# Side-chain replacements in an antibody against the atr1 carrier domain

The target was the carrier domain of atr1, a non-reducing polyketide synthase from Stereocaulon alpinum.

Target sequence: NGAAKKLKSLIASYVGIAEDAISDDANIADLGVDSLAATELADEISNDFAKEIDGGELPMMTFGELCRIVAPEMAAK

Starting antibody Fv: VH: EVQLLESGPGLVKPSQTLSLTCTVSGGIIMKRYIYLSWIRQHPGKGLEWIGYIYYDGSTNYNPSLKSRVAMSVDTSKNQFSLTLSSVTAADTAVYYCARNNKVLMILSIWGQGTLVTVSS VL: DIQMTQSPSSLSASVGDRVTIACRASQSIDSDLNWYQQKPGKAPKLLIYADSTLRSGVPSRFSGSGSGTDFTLTISSVRPEDFATYFCQQLDENSATFGQGTKVDIK

Predicted starting complex, target first:
């Protein structure tokens, strides 16, 4: 929820696109993230969210899949 | 992995200038949403934000300290510097540098801190 | 300027107790509220951001809640390793404001 919103903002700022261009089913590679950018972005996410993200796998993920790794829902909320 | 390390003299005499360096290793440092903050903590007290600087040299200082604070960056060495002039015993504190991510609104990475004692 | 006031300033708890720490902003904040844990001799560590989101690796016994001016950090069942000082923090566009801290002592 809050982490997912923050993650969307980070990716949008990194790539230089509007946040509303990123849907849950958007493939990270389709946002314009090439292999070098994927490595940098994965490192940035890992540092800020304290969750290791593999830069080699990041382009093959959707935003929704990435959120489930980085920002698991708070069930009691 | 991004790491921050503060360095500088641990003892400074009153009326002198305190000088510290923060060295950044292992990460991306030149994004417009990444700032380096300096924060201090007086003995037994809370945290006081001194100011921030980003890699183009732009700064924003705590108004209560602005007249005595200067910050700079040497991008070729990934080093950030803090000076605080005209120090008194009230400036004794542990000084931290921390990576500010303005998009996330967090201080995600902190240095270990360095104690500076101002002794008369 | 927004001021952050924490209460209590200190408390003692037995292992297993529920601990609640309050943070009040002097005016309603649009910025996310963060919580940090600081153990003696160490730098602060981010526990909770965006009011209620646990950073990865933070034990699920920690939770954050609240909005507007009133925010709460809860430790549902305190453990000996939770001995620390806890700070809330607000960020606005040009500054950071920390609460004064709450020291939690474990018996």
């Amino acid at each position: 929820n809050g982490a997912a919103k923050k993650l969307k903002s980070l990716i949008a700022s990194y790539v230089g696109i509007a946040e509303d261009a990123i849907s849950d089913d958007a493939n990270i590679a389709d946002l314009g993230v090439d292999s070098l950018a994927a490595t940098e972005l994965a490192d940035e996410i890992s540092n800020d969210f304290a969750k290791e993200i593999d830069g080699g796998e990041l382009p093959m993920m959707t935003f929704g899949e990435l959120c489930r790794i980085v920002a698991p829902e708070m069930a009691a909320k | 992995e991004v790491q921050l390390l503060e360095s500088g003299p641990g003892l400074v005499k009153p009326s002198q200038t305190l000088s510290l360096t923060c060295t950044v290793s292992g990460g991306i440092i030149m994004k417009r949403y990444i700032y380096l903050s300096w924060i201090r903590q007086h003995p037994g007290k809370g945290l006081e934000w001194i100011g921030y600087i980003y890699y183009d040299g732009s700064t924003n200082y705590n108004p209560s300290l602005k007249s005595r604070v200067a910050m700079s960056v040497d991008t070729s060495k990934n080093q950030f510097s803090l000076t605080l002039s005209s120090v008194t015993a009230a400036d004794t504190a542990v000084y931290y540098c921390a990576r500010n991510n303005k998009v996330l609104m967090i201080l995600s990475i902190w240095g270990q801190g360095t104690l500076v004692t101002v002794s008369s | 300027d927004i001021q952050m006031t924490q209460s209590p300033s200190s408390l003692s708890a037995s292992v297993g107790d529920r601990v609640t720490i309050a943070c009040r902003a002097s005016q309603s904040i649009d910025s996310d509220l963060n919580w940090y844990q600081q153990k003696p001799g160490k730098a602060p560590k981010l526990l909770i951001y965006a009011d209620s989101t646990l950073r990865s690796g933070v034990p699920s016994r920690f939770s954050g809640s609240g909005s507007g001016t009133d925010f709460t950090l809860t430790i549902s069942s305190v453990r000996p390793e939770d001995f620390a000082t806890y700070f809330c923090q607000q960020l606005d566009e040009n500054s950071a404001t920390f609460g004064q801290g709450t020291k939690v002592d474990i018996k």

The site was mostly helical. One target stretch, from Gly2 to Tyr14, offered Lys6 and the hydrophobic Leu10. Another, from Thr39 to Phe49, carried the acidic Glu40, Asp43, Glu44 and Asp48 and led into a loop at Ala50 and Lys51.

All structures and binding changes here came from computational prediction, and none was measured experimentally. Each variant was built on and compared with the best design so far, called the reference. Numbering runs sequentially along each chain and follows no antibody convention.

## 1. Light-chain R55Q

The light-chain replacement R55Q was predicted to weaken binding. In CDR-L2, Arg55 had hydrogen-bonded to the backbone of target Asn47 and Asp48 and rested against Ala50. The variant could not be placed reliably on the target. Helix ends expose carbonyl oxygens that suit arginine, and the shorter, neutral glutamine probably served them less well.

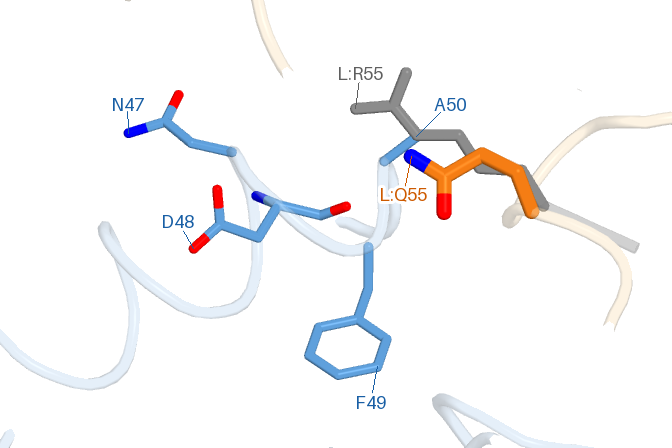
Light-chain R55Q is overlaid on the reference pose near target Asn47, Asp48, Phe49 and Ala50, with the old side chain gray, the new one orange and target residues blue. Here and below, any dashes link polar atoms that lie close in one sampled model; some don't hold up in repeat predictions, and the text doesn't count them.

## 2. Heavy-chain L104D

Heavy-chain L104D was expected to reduce affinity. Leu104, in CDR-H3, had packed against target Lys6, Leu10, Asp48 and Phe49, with a backbone hydrogen bond to Lys6. No dependable pose emerged with aspartate, which would plausibly put a negative charge in a partly hydrophobic patch beside the acidic Asp48.

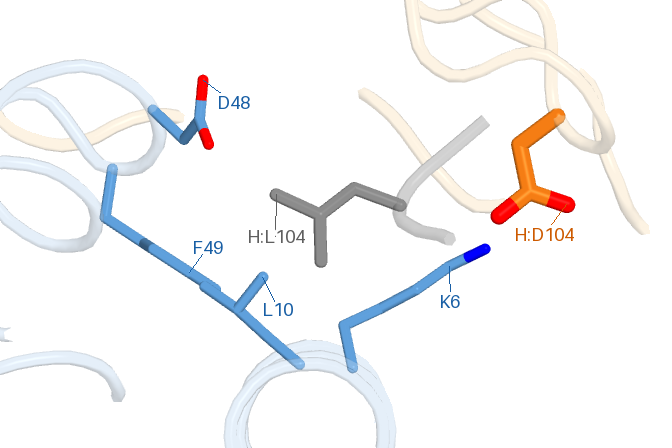
Heavy-chain L104D is overlaid on the reference pose beside target Lys6, Leu10, Asp48 and Phe49.

## 3. Heavy-chain R32L and Y33F

Together, heavy-chain R32L and Y33F were predicted to weaken binding. In CDR-H1, Arg32 had lacked a consistent target contact, while Tyr33 lay against target Leu10 and Ser13. The pair removed a positive charge and a hydroxyl, but the variant's placement was uncertain and neither loss could be singled out.

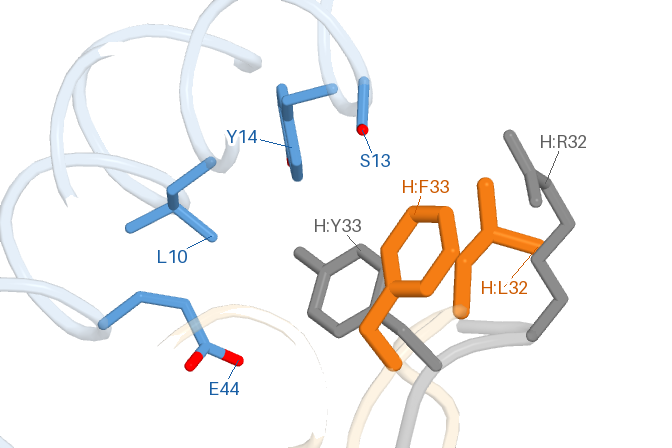
Heavy-chain R32L and Y33F are shown with target Leu10, Ser13, Tyr14 and Glu44.

## 4. Heavy-chain V103L and light-chain Y49S

Affinity was expected to fall when heavy-chain V103L was combined with light-chain Y49S. Val103 in CDR-H3 had touched target Ser9, and the framework Tyr49 had covered target Ala3 and Phe49. One replacement added bulk and the other removed an aromatic ring. Either could have disturbed packing, and no trustworthy pose was found.

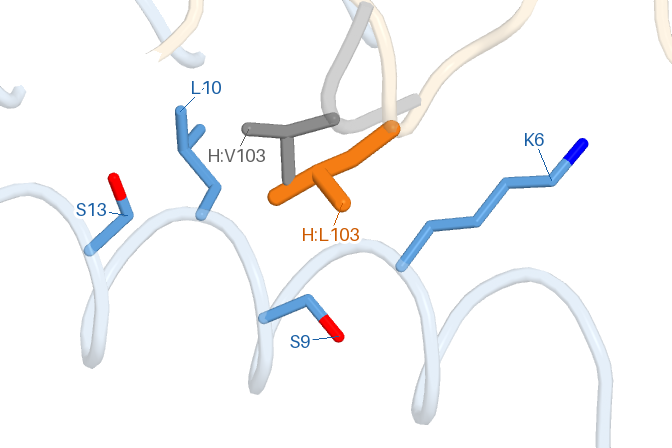
Heavy-chain V103L is shown with target Lys6, Ser9, Leu10 and Ser13.

## 5. Heavy-chain Y33W and I34H

The heavy-chain pair Y33W and I34H was predicted to weaken binding. Tryptophan enlarged the ring that had met target Leu10 and Ser13, while histidine replaced a CDR-H1 isoleucine that only grazed target Glu44. Crowding was one possible cause, but the modelled complex was too uncertain to show it or to separate the replacements.

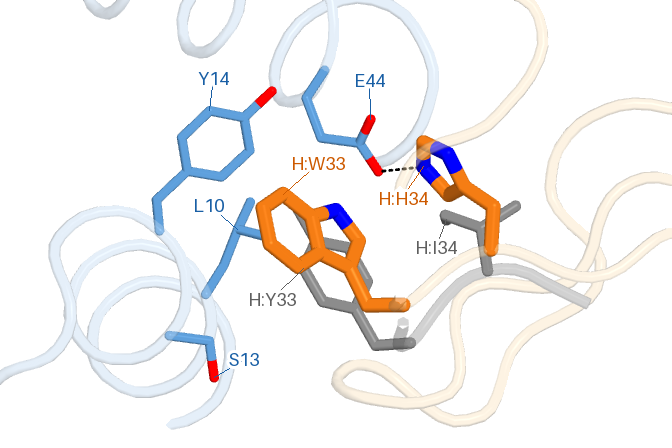
Heavy-chain Y33W and I34H appear near target Leu10, Ser13, Tyr14 and Glu44.

## 6. Heavy-chain V103L

On its own, heavy-chain V103L was expected to reduce affinity. Valine's contact with target Ser9 gave way to an unreliable pose, suggesting that its compact shape fitted the helix surface better than leucine's longer reach. This replacement could therefore have accounted for variant 4, leaving the effect of light-chain Y49S unknown.

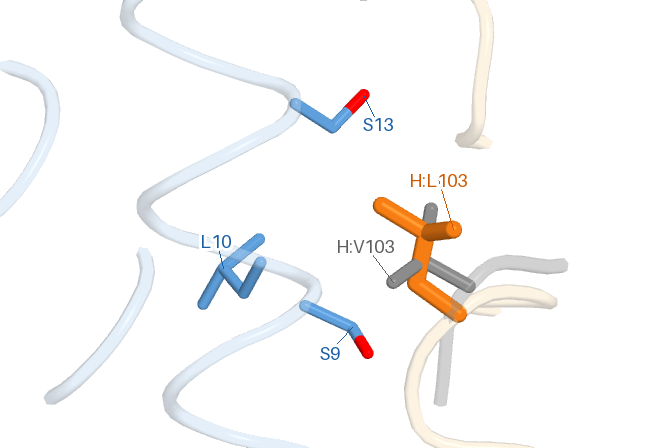
Heavy-chain V103L is drawn beside target Ser9, Leu10 and Ser13.

## 7. Heavy-chain L104Q and light-chain S52G

Weaker binding was predicted for heavy-chain L104Q with light-chain S52G. Glutamine put a polar amide where leucine had met target Leu10 and Phe49, and glycine removed the CDR-L2 serine that had hydrogen-bonded to target Lys77. No convincing pose resulted. Lost hydrophobic packing would agree with variant 2, although the serine might also have mattered.

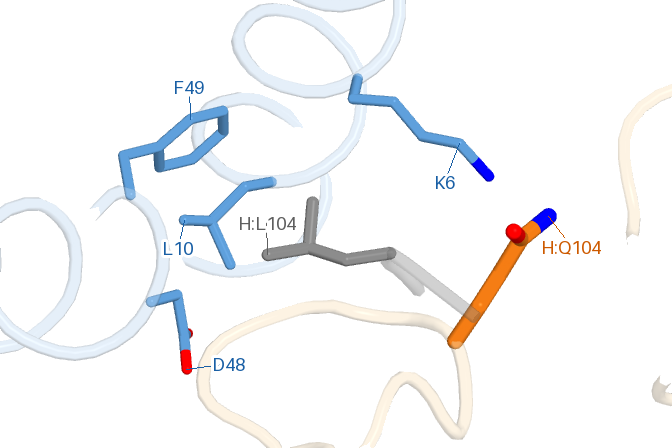
Heavy-chain L104Q is overlaid on the reference pose near target Lys6, Leu10, Asp48 and Phe49.

## 8. Light-chain S56G

Light-chain S56G was predicted to strengthen binding. In CDR-L2, Ser56 had only brushed target Phe49, Ala50, Lys51 and Val70, whereas Gly56 formed a backbone-to-backbone hydrogen bond with Phe49. Glycine has no side chain and adopts unusual backbone angles, which probably let the main chains approach more closely. This variant became the reference.

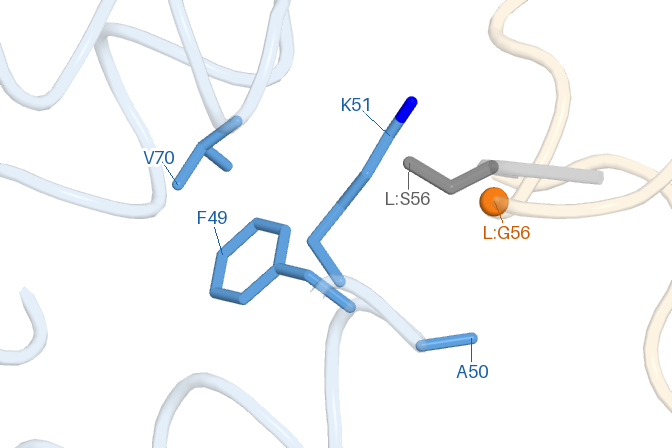
Light-chain S56G is shown with target Phe49, Ala50, Lys51 and Val70.

## 9. Heavy-chain S108R

A large drop in affinity was expected from heavy-chain S108R. Ser108, in CDR-H3, had sat against target Asp48 and hydrogen-bonded to it, while the arginine variant found no reliable placement. Arginine can pair with aspartate, but it probably needed far more room than this close contact allowed.

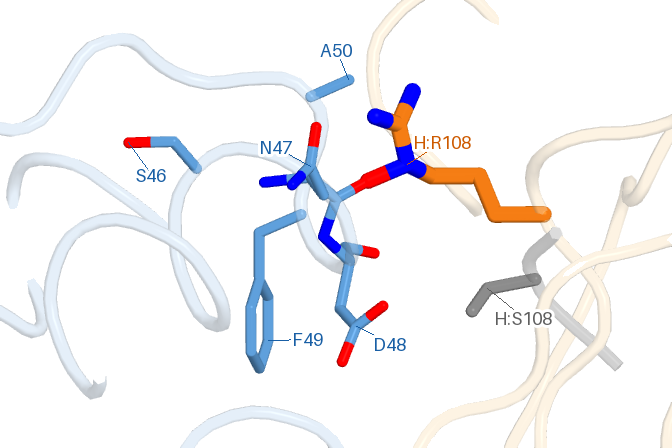
Heavy-chain S108R is shown with target Ser46, Asn47, Asp48, Phe49 and Ala50.

## 10. Light-chain R55L

Binding was predicted to weaken with light-chain R55L. Leucine packed against target Phe49 and Ala50 but could not reproduce arginine's hydrogen bonds to the backbone of Asn47 and Asp48. Heavy-chain Ser108 also lost its bond to target Asp48. Taken with variant 1, this suggested that the position needed a long, positively charged hydrogen-bond donor.

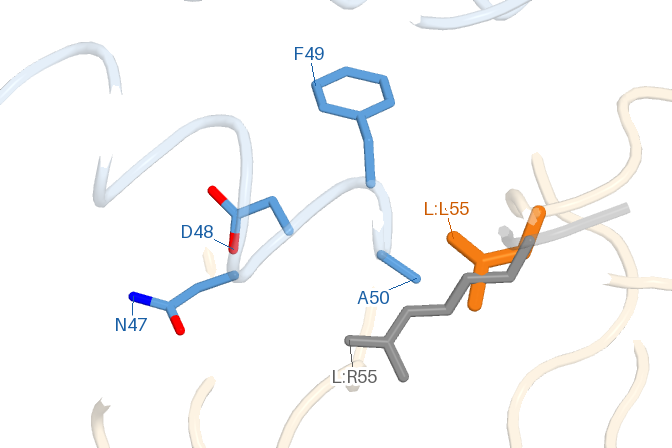
Light-chain R55L is drawn beside target Asn47, Asp48, Phe49 and Ala50.

## 11. Heavy-chain I106V

Heavy-chain I106V was expected to reduce affinity sharply. Ile106 in CDR-H3 had leaned on target Asp48, and shortening it by one carbon left no dependable pose. That contact hardly explained so large an effect, though the isoleucine may also have supported the loop's shape.

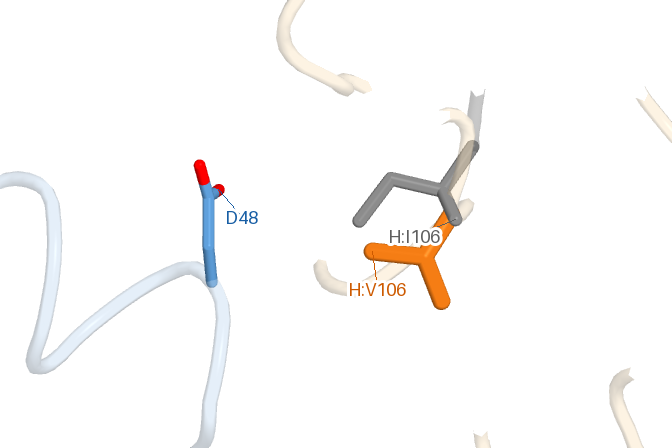
Heavy-chain I106V is shown next to target Asp48.

## 12. Heavy-chain Y33H

Heavy-chain Y33H was predicted to strengthen binding greatly. Tyrosine had packed against target Leu10 and Ser13. Histidine kept the Leu10 contact, and both packed against and hydrogen-bonded to target Glu44. Its smaller, polar ring apparently suited this boundary between hydrophobic and acidic surfaces.

Nearby, heavy-chain Arg32 gained a salt bridge to target Glu40 and packed on Tyr14, which heavy-chain Lys31 no longer touched. Heavy-chain Val2 added a backbone hydrogen bond to target Asn47. The reference now carried Y33H alongside light-chain S56G.

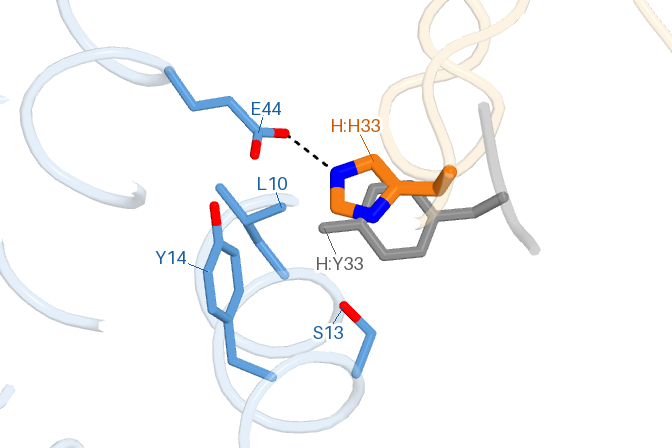
Heavy-chain Y33H is shown with target Leu10, Ser13, Tyr14 and Glu44.

## 13. Heavy-chain S108R

Made in the new reference, heavy-chain S108R was again predicted to weaken binding severely. Serine's packing and hydrogen bond with target Asp48 once more gave way to an uncertain pose. The improvement at CDR-H1 had apparently made no room for arginine here.

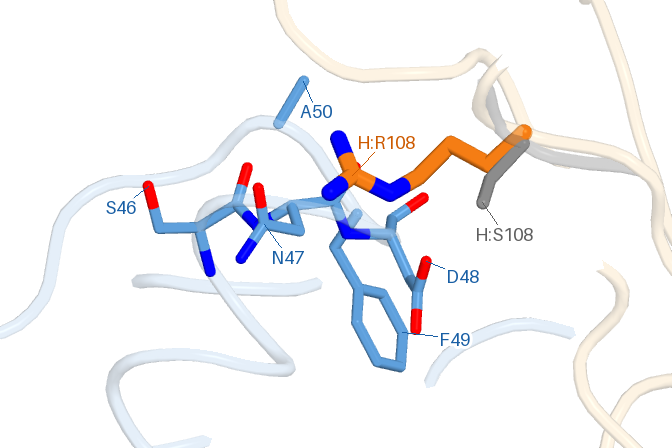
Heavy-chain S108R is overlaid on the reference pose near target Ser46, Asn47, Asp48, Phe49 and Ala50.

## 14. Heavy-chain K31R and M105K

The heavy-chain replacements K31R and M105K were together expected to enhance affinity. Lys31 in CDR-H1 had held no stable contact in the reference, whereas Arg31 packed against target Glu40 and formed a salt bridge with Asp43. In CDR-H3, methionine and lysine alike only skimmed target Lys6.

Elsewhere, heavy-chain Glu1 and His33 gained hydrogen bonds to target Ser46 and Ser13, respectively, and heavy-chain Arg99 packed on target Asn47. The new salt bridge offered a plausible explanation, but neither replacement was tested alone. Both were carried into the reference.

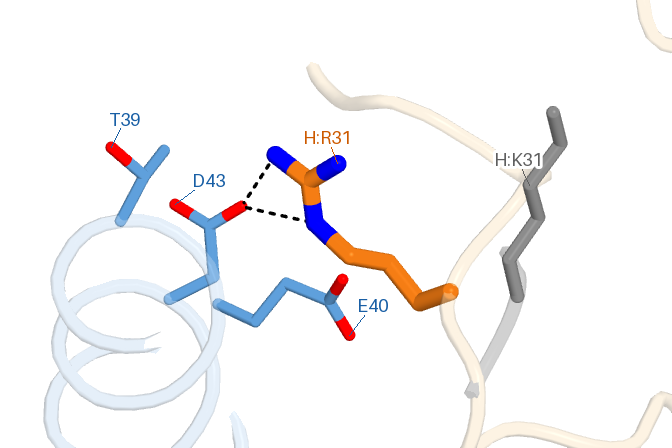
Heavy-chain K31R is shown near target Thr39, Glu40 and Asp43, with the previous binder overlaid on the new pose.

## 15. Heavy-chain L104Y

Much weaker binding was predicted for heavy-chain L104Y. Tyrosine kept leucine's packing on target Lys6 and Phe49 but left Leu10 and Asp48, instead contacting Ala3 and Leu7 and hydrogen-bonding to their backbone. Heavy-chain Ile106 and light-chain Tyr49 also gained contacts, with target Phe49 and Val70 respectively.

However, heavy-chain Arg31 switched its salt bridge from target Asp43 to Glu40, heavy-chain Arg32 left target Tyr14, and heavy-chain Glu1 lost its bond to target Ser46. The larger ring seemed to shift the interface, at a cost the new contacts did not repay.

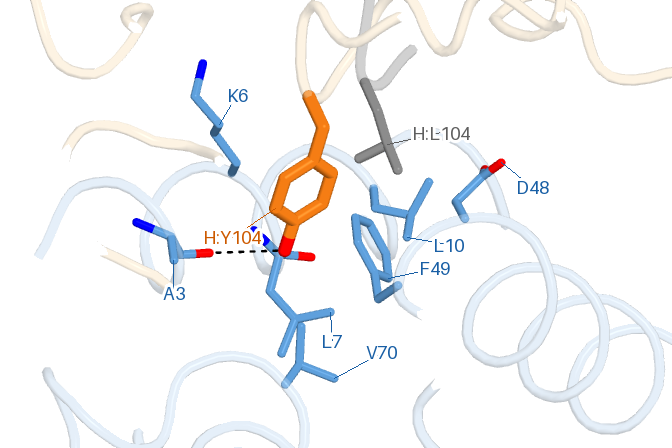
Heavy-chain L104Y is shown with target Ala3, Lys6, Leu7, Leu10, Asp48, Phe49 and Val70.

## 16. Heavy-chain M30S and light-chain G56S

Combining heavy-chain M30S with light-chain G56S was expected to reduce affinity. Neither residue at position 30, in CDR-H1, engaged the target consistently. The restored Ser56 touched target Ala50 but lacked glycine's backbone bond to Phe49. Heavy-chain Glu1, heavy-chain Arg99 and light-chain Thr53 also lost contacts with target Ser46, Asn47 and Ala3, respectively. Variant 8 pointed to the loss of glycine as the likely cause, without excluding M30S.

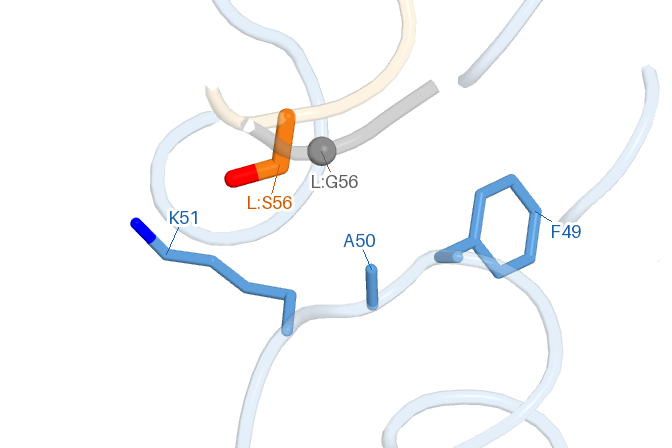
Light-chain G56S is drawn beside target Phe49, Ala50 and Lys51.

## The final design and the target's preferences

Variant 14 was the best overall, combining heavy-chain K31R, Y33H and M105K with light-chain S56G. Its interface was modelled with confidence, and it was predicted to bind far more strongly than the starting antibody.

Final sequence: VH: EVQLLESGPGLVKPSQTLSLTCTVSGGIIMRRHIYLSWIRQHPGKGLEWIGYIYYDGSTNYNPSLKSRVAMSVDTSKNQFSLTLSSVTAADTAVYYCARNNKVLKILSIWGQGTLVTVSS VL: DIQMTQSPSSLSASVGDRVTIACRASQSIDSDLNWYQQKPGKAPKLLIYADSTLRGGVPSRFSGSGSGTDFTLTISSVRPEDFATYFCQQLDENSATFGQGTKVDIK

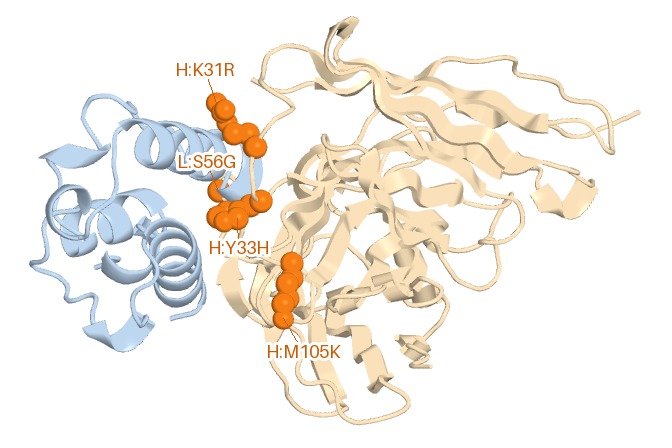
The whole final complex is shown with the target pale blue, the binder pale orange and side chains that differ from the start as orange spheres.

The predictions favored hydrogen-bond donors and positive charges along the target's acidic helix. Heavy-chain Arg31 met target Asp43, Arg32 met Glu40, and His33 spanned Glu44 and Leu10, although only histidine's benefit was isolated. Target Asp48 was surrounded by heavy-chain Arg99, Asn101, Ile106 and Ser108. There, position 106 favored isoleucine over valine, and position 108 a small hydroxyl over arginine.

Against the target's first helix, the predictions favored well-fitted aliphatic side chains: valine at heavy-chain 103 and leucine at 104, the latter also reaching target Phe49. At the end of the acidic helix, they favored light-chain Arg55 and Gly56, both bonding to the target's backbone. The changes to avoid were added bulk at heavy-chain 103, 104 or 108, negative charge at 104, trimming of 106, loss of arginine at light-chain 55, and a return to serine at light-chain 56.